# Side-chain substitutions in a minibinder against a CheY-like receiver domain

The starting design was a helical minibinder of 63 residues, modelled with its first and third helices resting against a largely helical face of the target. That target was a CheY chemotaxis protein, or CheY-like receiver (REC) domain, from Flavobacteriaceae. All complexes described here were computed models, and the binding outcomes were predicted from them rather than measured.

Target sequence: MKIKNILLIDDSEIDNFINKSVLEKANMVENIIAKTSAKEALEYLSNTENEFPNIIFLDIRMPEMDGFEFLNECENFPDELKNKCVIFMLSSSIDPNDALRAEQHKVVKKYLTKPLTQSALENVVTYI

Starting binder sequence: SRYRRQLIDYMEILIPKLKAMGEAGAYWLRELEKSLSEYKRGKVKEREVRKLVVDVVQHVYGQ

Co-folded model of the target and the binder:
Amino acid sequence: MKIKNILLIDDSEIDNFINKSVLEKANMVENIIAKTSAKEALEYLSNTENEFPNIIFLDIRMPEMDGFEFLNECENFPDELKNKCVIFMLSSSIDPNDALRAEQHKVVKKYLTKPLTQSALENVVTYI
Amino acid sequence: SRYRRQLIDYMEILIPKLKAMGEAGAYWLRELEKSLSEYKRGKVKEREVRKLVVDVVQHVYGQ
Repeated sequence: MKIKNILLIDDSEIDNFINKSVLEKANMVENIIAKTSAKEALEYLSNTENEFPNIIFLDIRMPEMDGFEFLNECENFPDELKNKCVIFMLSSSIDPNDALRAEQHKVVKKYLTKPLTQSALENVVTYI
Repeated sequence: SRYRRQLIDYMEILIPKLKAMGEAGAYWLRELEKSLSEYKRGKVKEREVRKLVVDVVQHVYGQ
């Protein structure tokens, strides 16, 4: 089974590279897009010429607009787009309050710690 | 470059994680420390360093 589109949102280029490499090695995804800011990600998602992702992996701690602010902005997308997209948090934070806060958003399926692993990917596919 | 610094910093984060694994991390610790030293001196291509880092990450976190 192949996931068509994944969006990685993390201000760290190396974290995006590592997570993308794990996804490519798993051979589960047709297309992977990486953005290094929440605002660039929102611009990408708002452009109707782009395919809306099936999965978003979202970092919390980003300059200017953090992952929580990104989640709030996602509420403004049409339901037909949101219904076919799920968000996994992918963060270095181990603060349980961050996980609780993120999971208050219906589109957030699970809170994962960085980096993405093959074991975590096996779990991710059970939510789609 | 910014990516070079990020890659070096990431490799340095992995070293203590490999050390904590004892013998299970020993092979990768030697490879990573060698690669880090060579990369800082410009003796190895960034592409090869990235490949090694991916393997080390999978070893540290995939077990």

On the binder's first helix, Tyr3, Gln6, Leu7 and Tyr10 gathered around target Ile14, with Tyr3 also touching target Glu13 and Tyr10 reaching target Ile18. The third helix covered the neighbouring target surface: Arg50 lay against Phe17, Val54 against Phe17 and Ser21, Val57 against Ile18 and Pro115, and Tyr61 against Pro115. Each step mutated the best design so far, termed the baseline, and was judged against it.

1. The mutation Q58F was expected to help greatly. Gln58, on the binder's third helix, had only grazed target Val22, Lys25 and Gln118, whereas phenylalanine settled against Val22 and Lys25. The gain probably came from placing a nonpolar group against the valine and the hydrocarbon stretch of the lysine, surfaces to which a polar amide is less suited. This variant became the baseline.

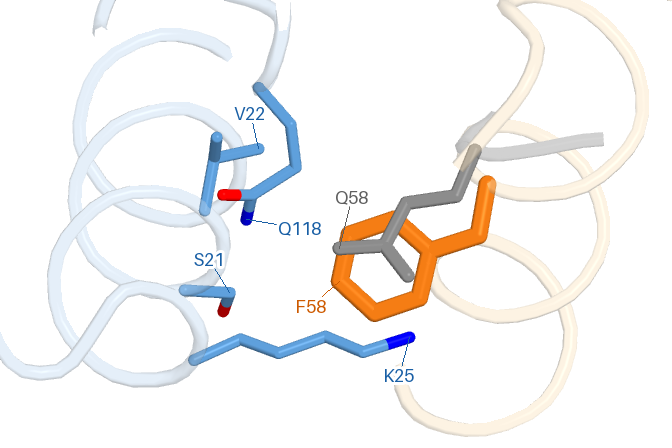
Q58F is shown with target Ser21, Val22, Lys25 and Gln118, the old side chain in gray, the new in orange and the target's residues in blue. These views use one predicted model apiece and draw its polar contacts as dashes; the discussion ignores those that don't recur across predictions.

2. V54M, one turn earlier on the same helix, was expected to hurt severely. Methionine kept the valine's contacts with target Phe17 and Ser21 and added Ile18, so touching more of the target did not make a better design. A plausible reading was that the site suited a compact side chain and that a longer one disturbed the seating of the helix. Val54 was retained.

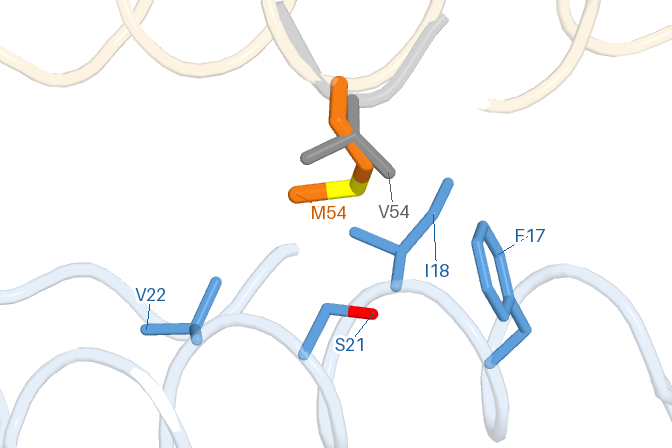
V54M is shown beside target Phe17, Ile18, Ser21 and Val22.

3. On the first helix, Y10W was expected to hurt. Like tyrosine, tryptophan lay against target Ile14 and Ile18, and it also reached Pro115 and formed a hydrogen bond to Asp15. Elsewhere, binder Phe58 gained a contact with target Ser21. These additions did not explain the decline, although the bulkier ring may have been harder to accommodate. The baseline kept its tyrosine.

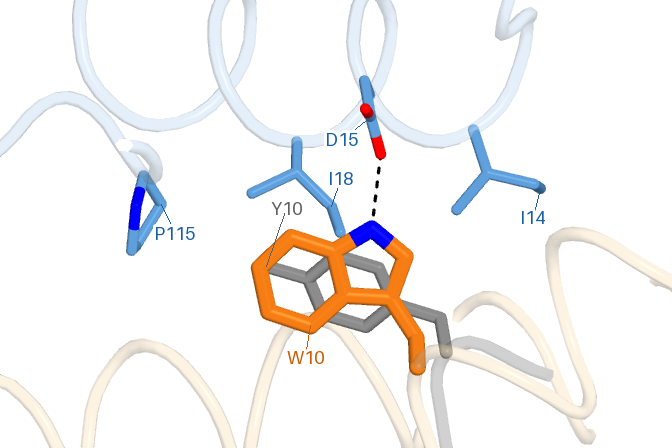
Y10W appears with target Ile14, Asp15, Ile18 and Pro115.

4. Made together, Y10R and R50M were expected to hurt. Arg10 preserved the contacts with target Ile14 and Ile18 and formed a salt bridge with Asp15. Met50 touched target Ile14 in addition to Phe17, and binder Val53 came against target Ile18. A flexible arginine may have covered the isoleucines less well than an aromatic ring, but the cost could not be assigned to either mutation. Neither was carried forward.

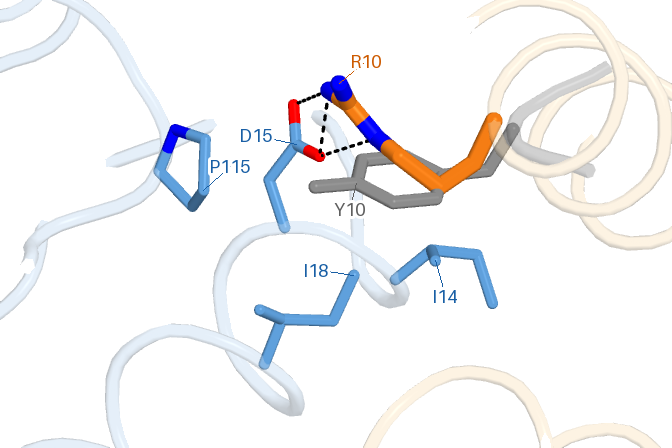
Y10R is drawn among target Ile14, Asp15, Ile18 and Pro115.

5. Little change was expected from F58I. Isoleucine still rested on target Lys25 but lost the phenylalanine's contact with Val22. Meanwhile, binder Val53 gained target Ile18, and binder Gln6 lost a contact with target Ser12. The similar outcome suggested that hydrophobic character mattered more at position 58 than an aromatic ring as such. Phe58 stayed in the baseline.

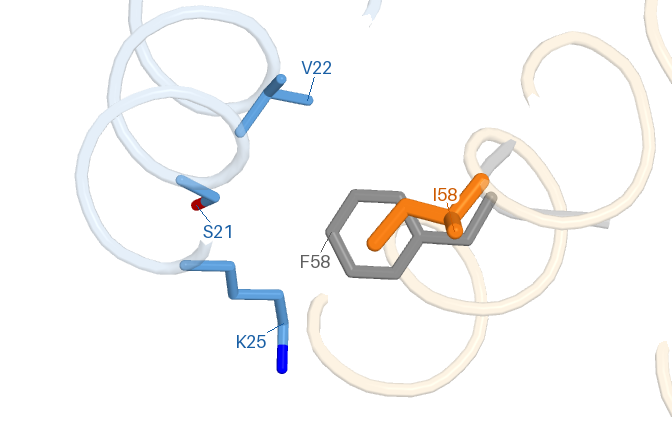
F58I is shown with target Ser21, Val22 and Lys25.

6. At the binder's C-terminus, Q63T was expected to hurt. Gln63, a loop residue, had brushed target Val22, Lys25, Leu116, Thr117 and Gln118, and the shorter, branched threonine brushed only Lys25 and Gln118. Contacts this faint offered no firm explanation, and the mutation was set aside.

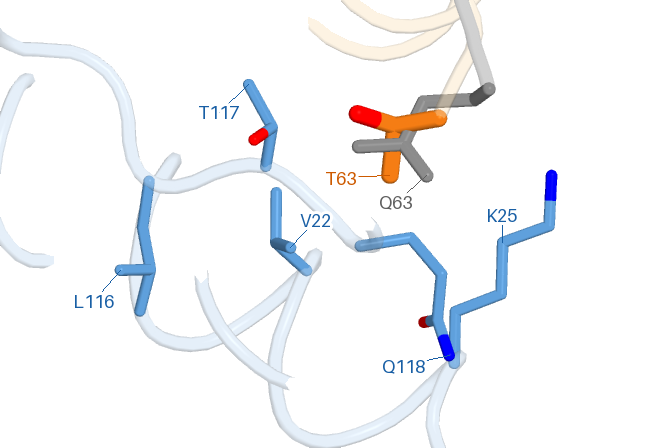
Q63T is seen with target Val22, Lys25, Leu116, Thr117 and Gln118.

7. The pair I13R and K45S was expected to help. Neither position 13, on the first helix, nor position 45, in a loop, made lasting contact with the target before or after. The only change at the interface was that binder Gln6 ceased to lie against target Ile14, which did not account for an improvement. An indirect effect on the binder's fold or surface charge was possible, with no way to divide the credit. Both mutations entered the baseline.

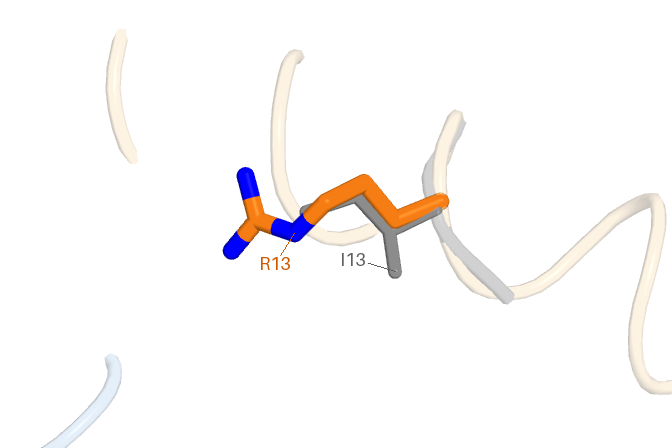
I13R is shown with no target residue near enough to be drawn.

8. R2Y, near the start of the first helix, was expected to hurt. Arg2 had formed a salt bridge with Asp11, in a target loop, and tyrosine replaced this with a hydrogen bond to the same residue. A neutral hydroxyl was probably a poorer partner for the carboxylate than the positively charged guanidinium group. The arginine remained.

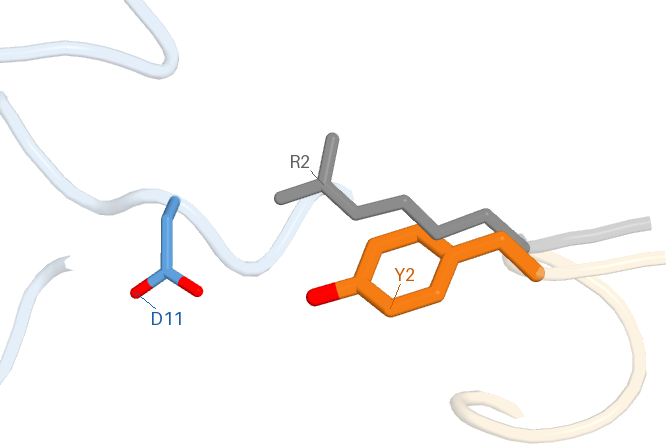
R2Y is drawn next to target Asp11.

9. Combining R2D with Y10F was expected to hurt badly. Asp2 had no persistent target contact, giving up the salt bridge and carrying the same charge as target Asp11. Phe10 still lay against target Ile14 and Ile18. The lost charge pair was the more visible change, but this step alone could not show how much each mutation contributed. Both were discarded.

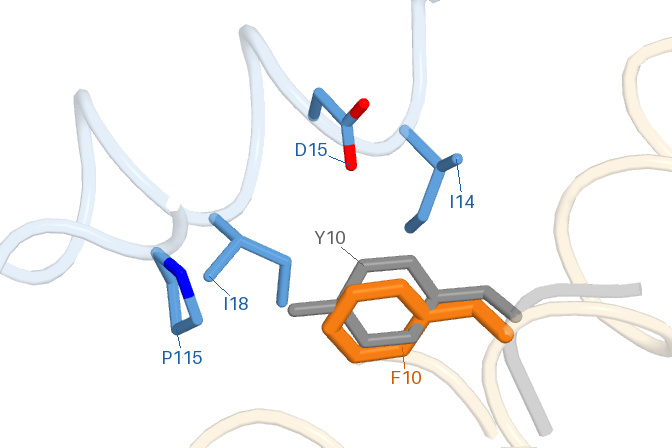
Y10F is shown with target Ile14, Asp15, Ile18 and Pro115.

10. Y10H and V57A, introduced together, were expected to hurt greatly. In the baseline, Tyr10 had covered target Ile14 and Ile18, and Val57 had met Ile18 from the third helix. The variant could not be placed reliably on the target, so its contacts could not be read. Shrinking two side chains around the same isoleucine may have undermined the hydrophobic centre of the interface, although their separate effects were unknown. The baseline stood.

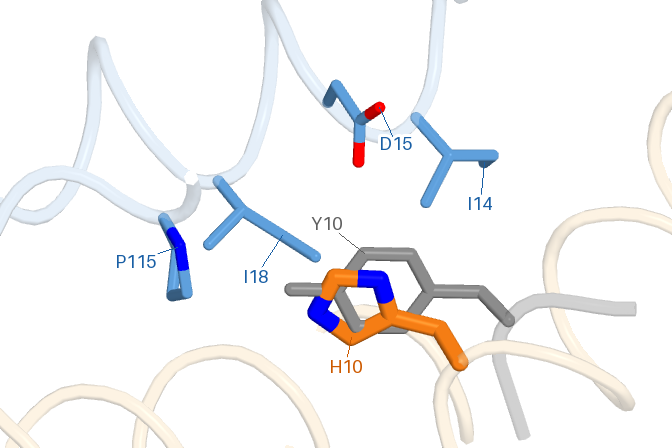
Y10H appears alongside target Ile14, Asp15, Ile18 and Pro115.

11. The double mutation V54W and Q63H was expected to hurt severely. Where valine had touched target Phe17 and Ser21, tryptophan left Phe17 and spread over Ile18, Ser21, Val22 and Lys25, while binder Phe58 lost its contact with Val22. His63 kept no regular contact, whereas Gln63 in this baseline had rested on target Thr117 and Gln118. Crowding at position 54 would agree with the methionine result, but the terminal change may also have contributed. Neither mutation was kept.

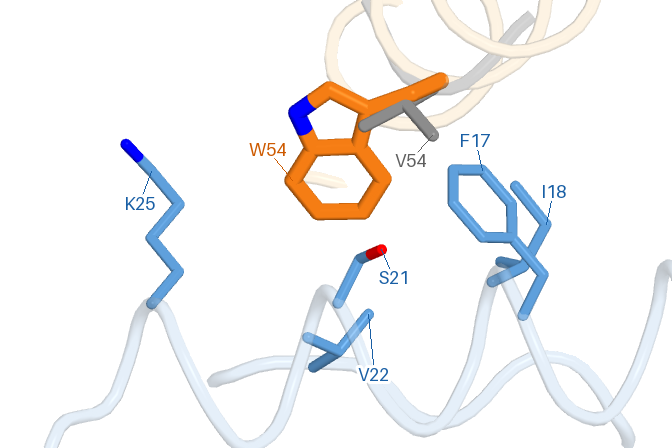
V54W is shown amid target Phe17, Ile18, Ser21, Val22 and Lys25.

12. Taken alone, Y10F was expected to hurt greatly. Phenylalanine touched target Ile14 and Ile18 just as tyrosine had, so the contacts did not reveal the cause. Because the two residues differ only by a hydroxyl, a polar tip appeared to matter, perhaps owing to the nearby target Asp15. The milder losses in the tryptophan and arginine variants, both of which engaged Asp15, fitted this inference, although no such bond was seen for tyrosine itself. The mutation was rejected, and its effect meant that the loss in step 9 could not simply be attributed to R2D.

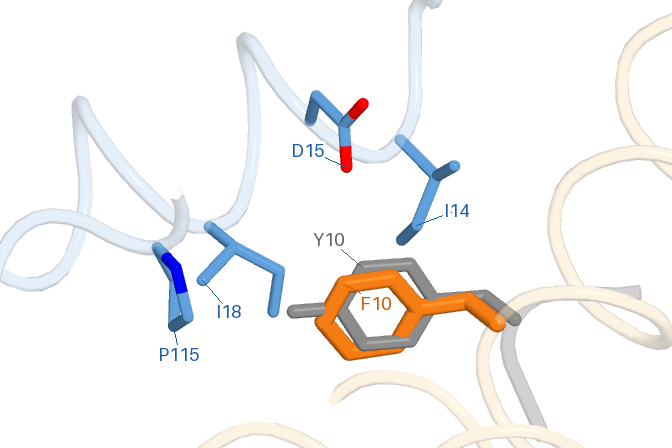
Y10F is drawn beside target Ile14, Asp15, Ile18 and Pro115.

13. The substitution Y10V was expected to hurt badly. With the tyrosine that had covered target Ile14 and Ile18 removed, the model gave no dependable arrangement of the complex. Valine is hydrophobic but has neither the reach nor the polar end of tyrosine, and both deficits probably counted. Tyr10 was retained.

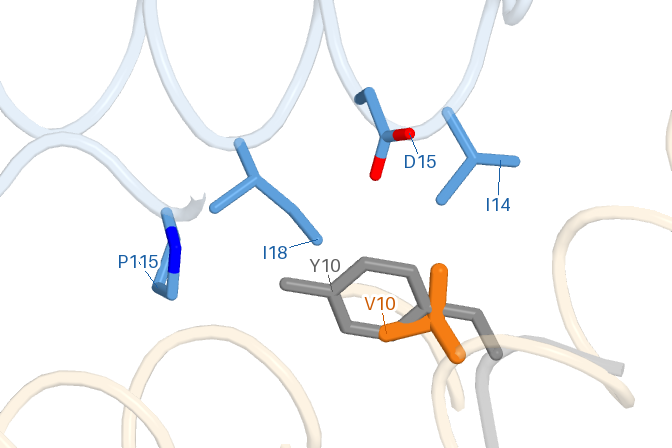
Y10V is seen with target Ile14, Asp15, Ile18 and Pro115.

14. R50E, a charge reversal on the third helix, was expected to help. Glutamate lay against target Phe17 as arginine had, and it formed no salt bridge with the target. The contacts therefore left the gain unexplained, although a better balance of charge within the binder was one possibility. Glu50 was carried forward into the baseline.

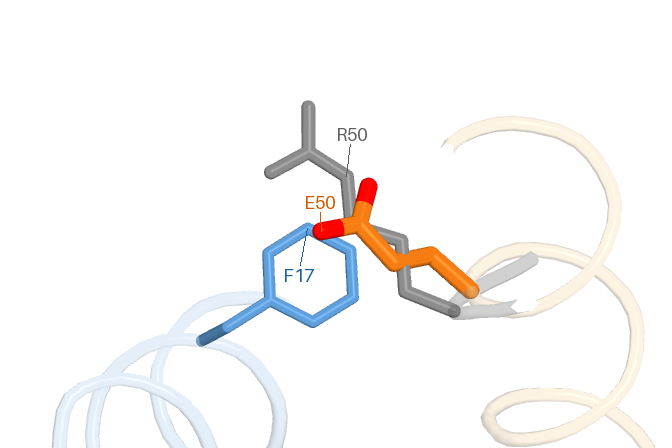
R50E is shown next to target Phe17.

15. At the terminal position, Q63L was expected to hurt. In the current baseline, Gln63 formed hydrogen bonds to the backbone of target Leu116 and Gln118 and to the Gln118 side chain, and it rested on Thr117. Leucine made only packing contacts, with target Val22, Thr117 and Gln118, while binder Phe58 gained target Ser21. A wholly nonpolar side chain may have been ill suited to this polar edge of the site, and the mutation was dropped.

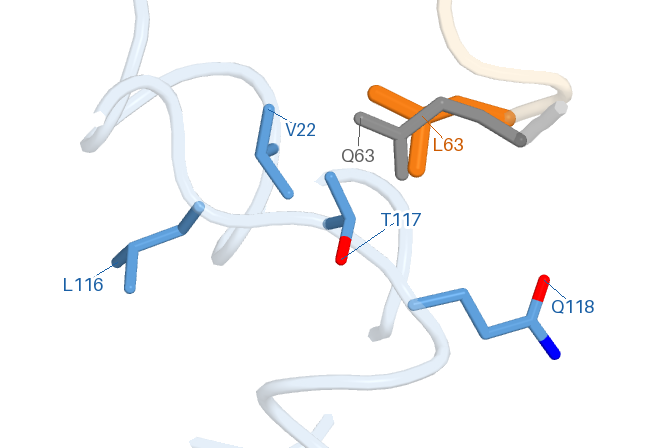
Q63L appears with target Val22, Leu116, Thr117 and Gln118.

16. Q63S was expected to make little difference. Serine held no consistent contact with the target, giving up the glutamine's hydrogen bonds to Leu116 and Gln118 and its contact with Thr117. Those interactions thus seemed dispensable, and their loss alone could not explain the leucine result. Possibly a small polar residue was harmless here, whereas the branched, less polar threonine and leucine carried a cost of their own. The baseline kept Gln63.

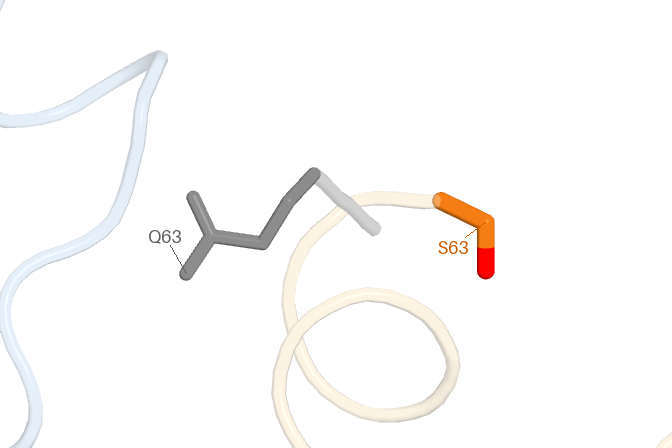
Q63S is shown with the old binder laid onto the new pose and no target residue close enough to be drawn.

The best design overall was the baseline established in step 14, which carried I13R, K45S, R50E and Q58F. Together these mutations were expected to help greatly relative to the starting design, and the interface was predicted with confidence.

Final binder sequence: SRYRRQLIDYMERLIPKLKAMGEAGAYWLRELEKSLSEYKRGKVSEREVEKLVVDVVFHVYGQ

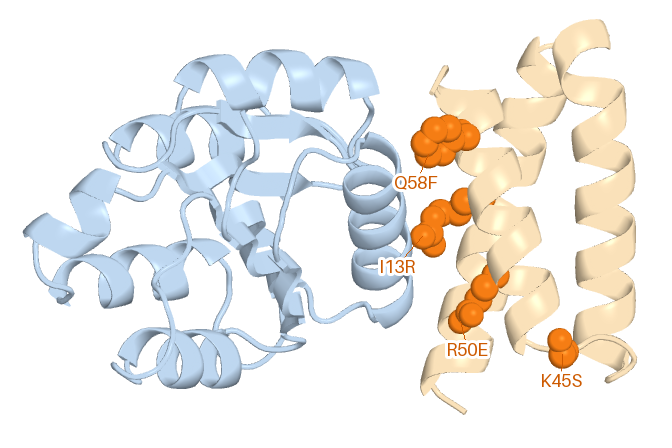
The whole final complex is shown with the target in pale blue, the binder in pale orange and the side chains that differ from the start as orange spheres.

Overall, the predictions favoured a binder that covered the target's hydrophobic patch of Ile14, Phe17, Ile18, Val22 and Pro115 with closely fitting side chains. On the first helix they preferred tyrosine at position 10, over the two isoleucines, and a positively charged arginine at position 2, opposite target Asp11. On the third they preferred a compact valine at position 54 and a sizeable hydrophobic residue, phenylalanine or isoleucine, at position 58. Binder Tyr3, Gln6, Leu7, Val57 and Tyr61 also lined the interface but were never varied singly. Glutamate was favoured over arginine at position 50, glutamine or serine suited position 63, and Arg13 with Ser45 was favoured as a pair away from the target.

The models argued against replacing binder Tyr10, even with phenylalanine, and against enlarging Val54, removing the positive charge at position 2, or ending the chain in threonine or leucine. Several variants that gained contacts fared worse, so predicted binding appeared to depend more on the size and polarity of each side chain than on how much of the target it touched.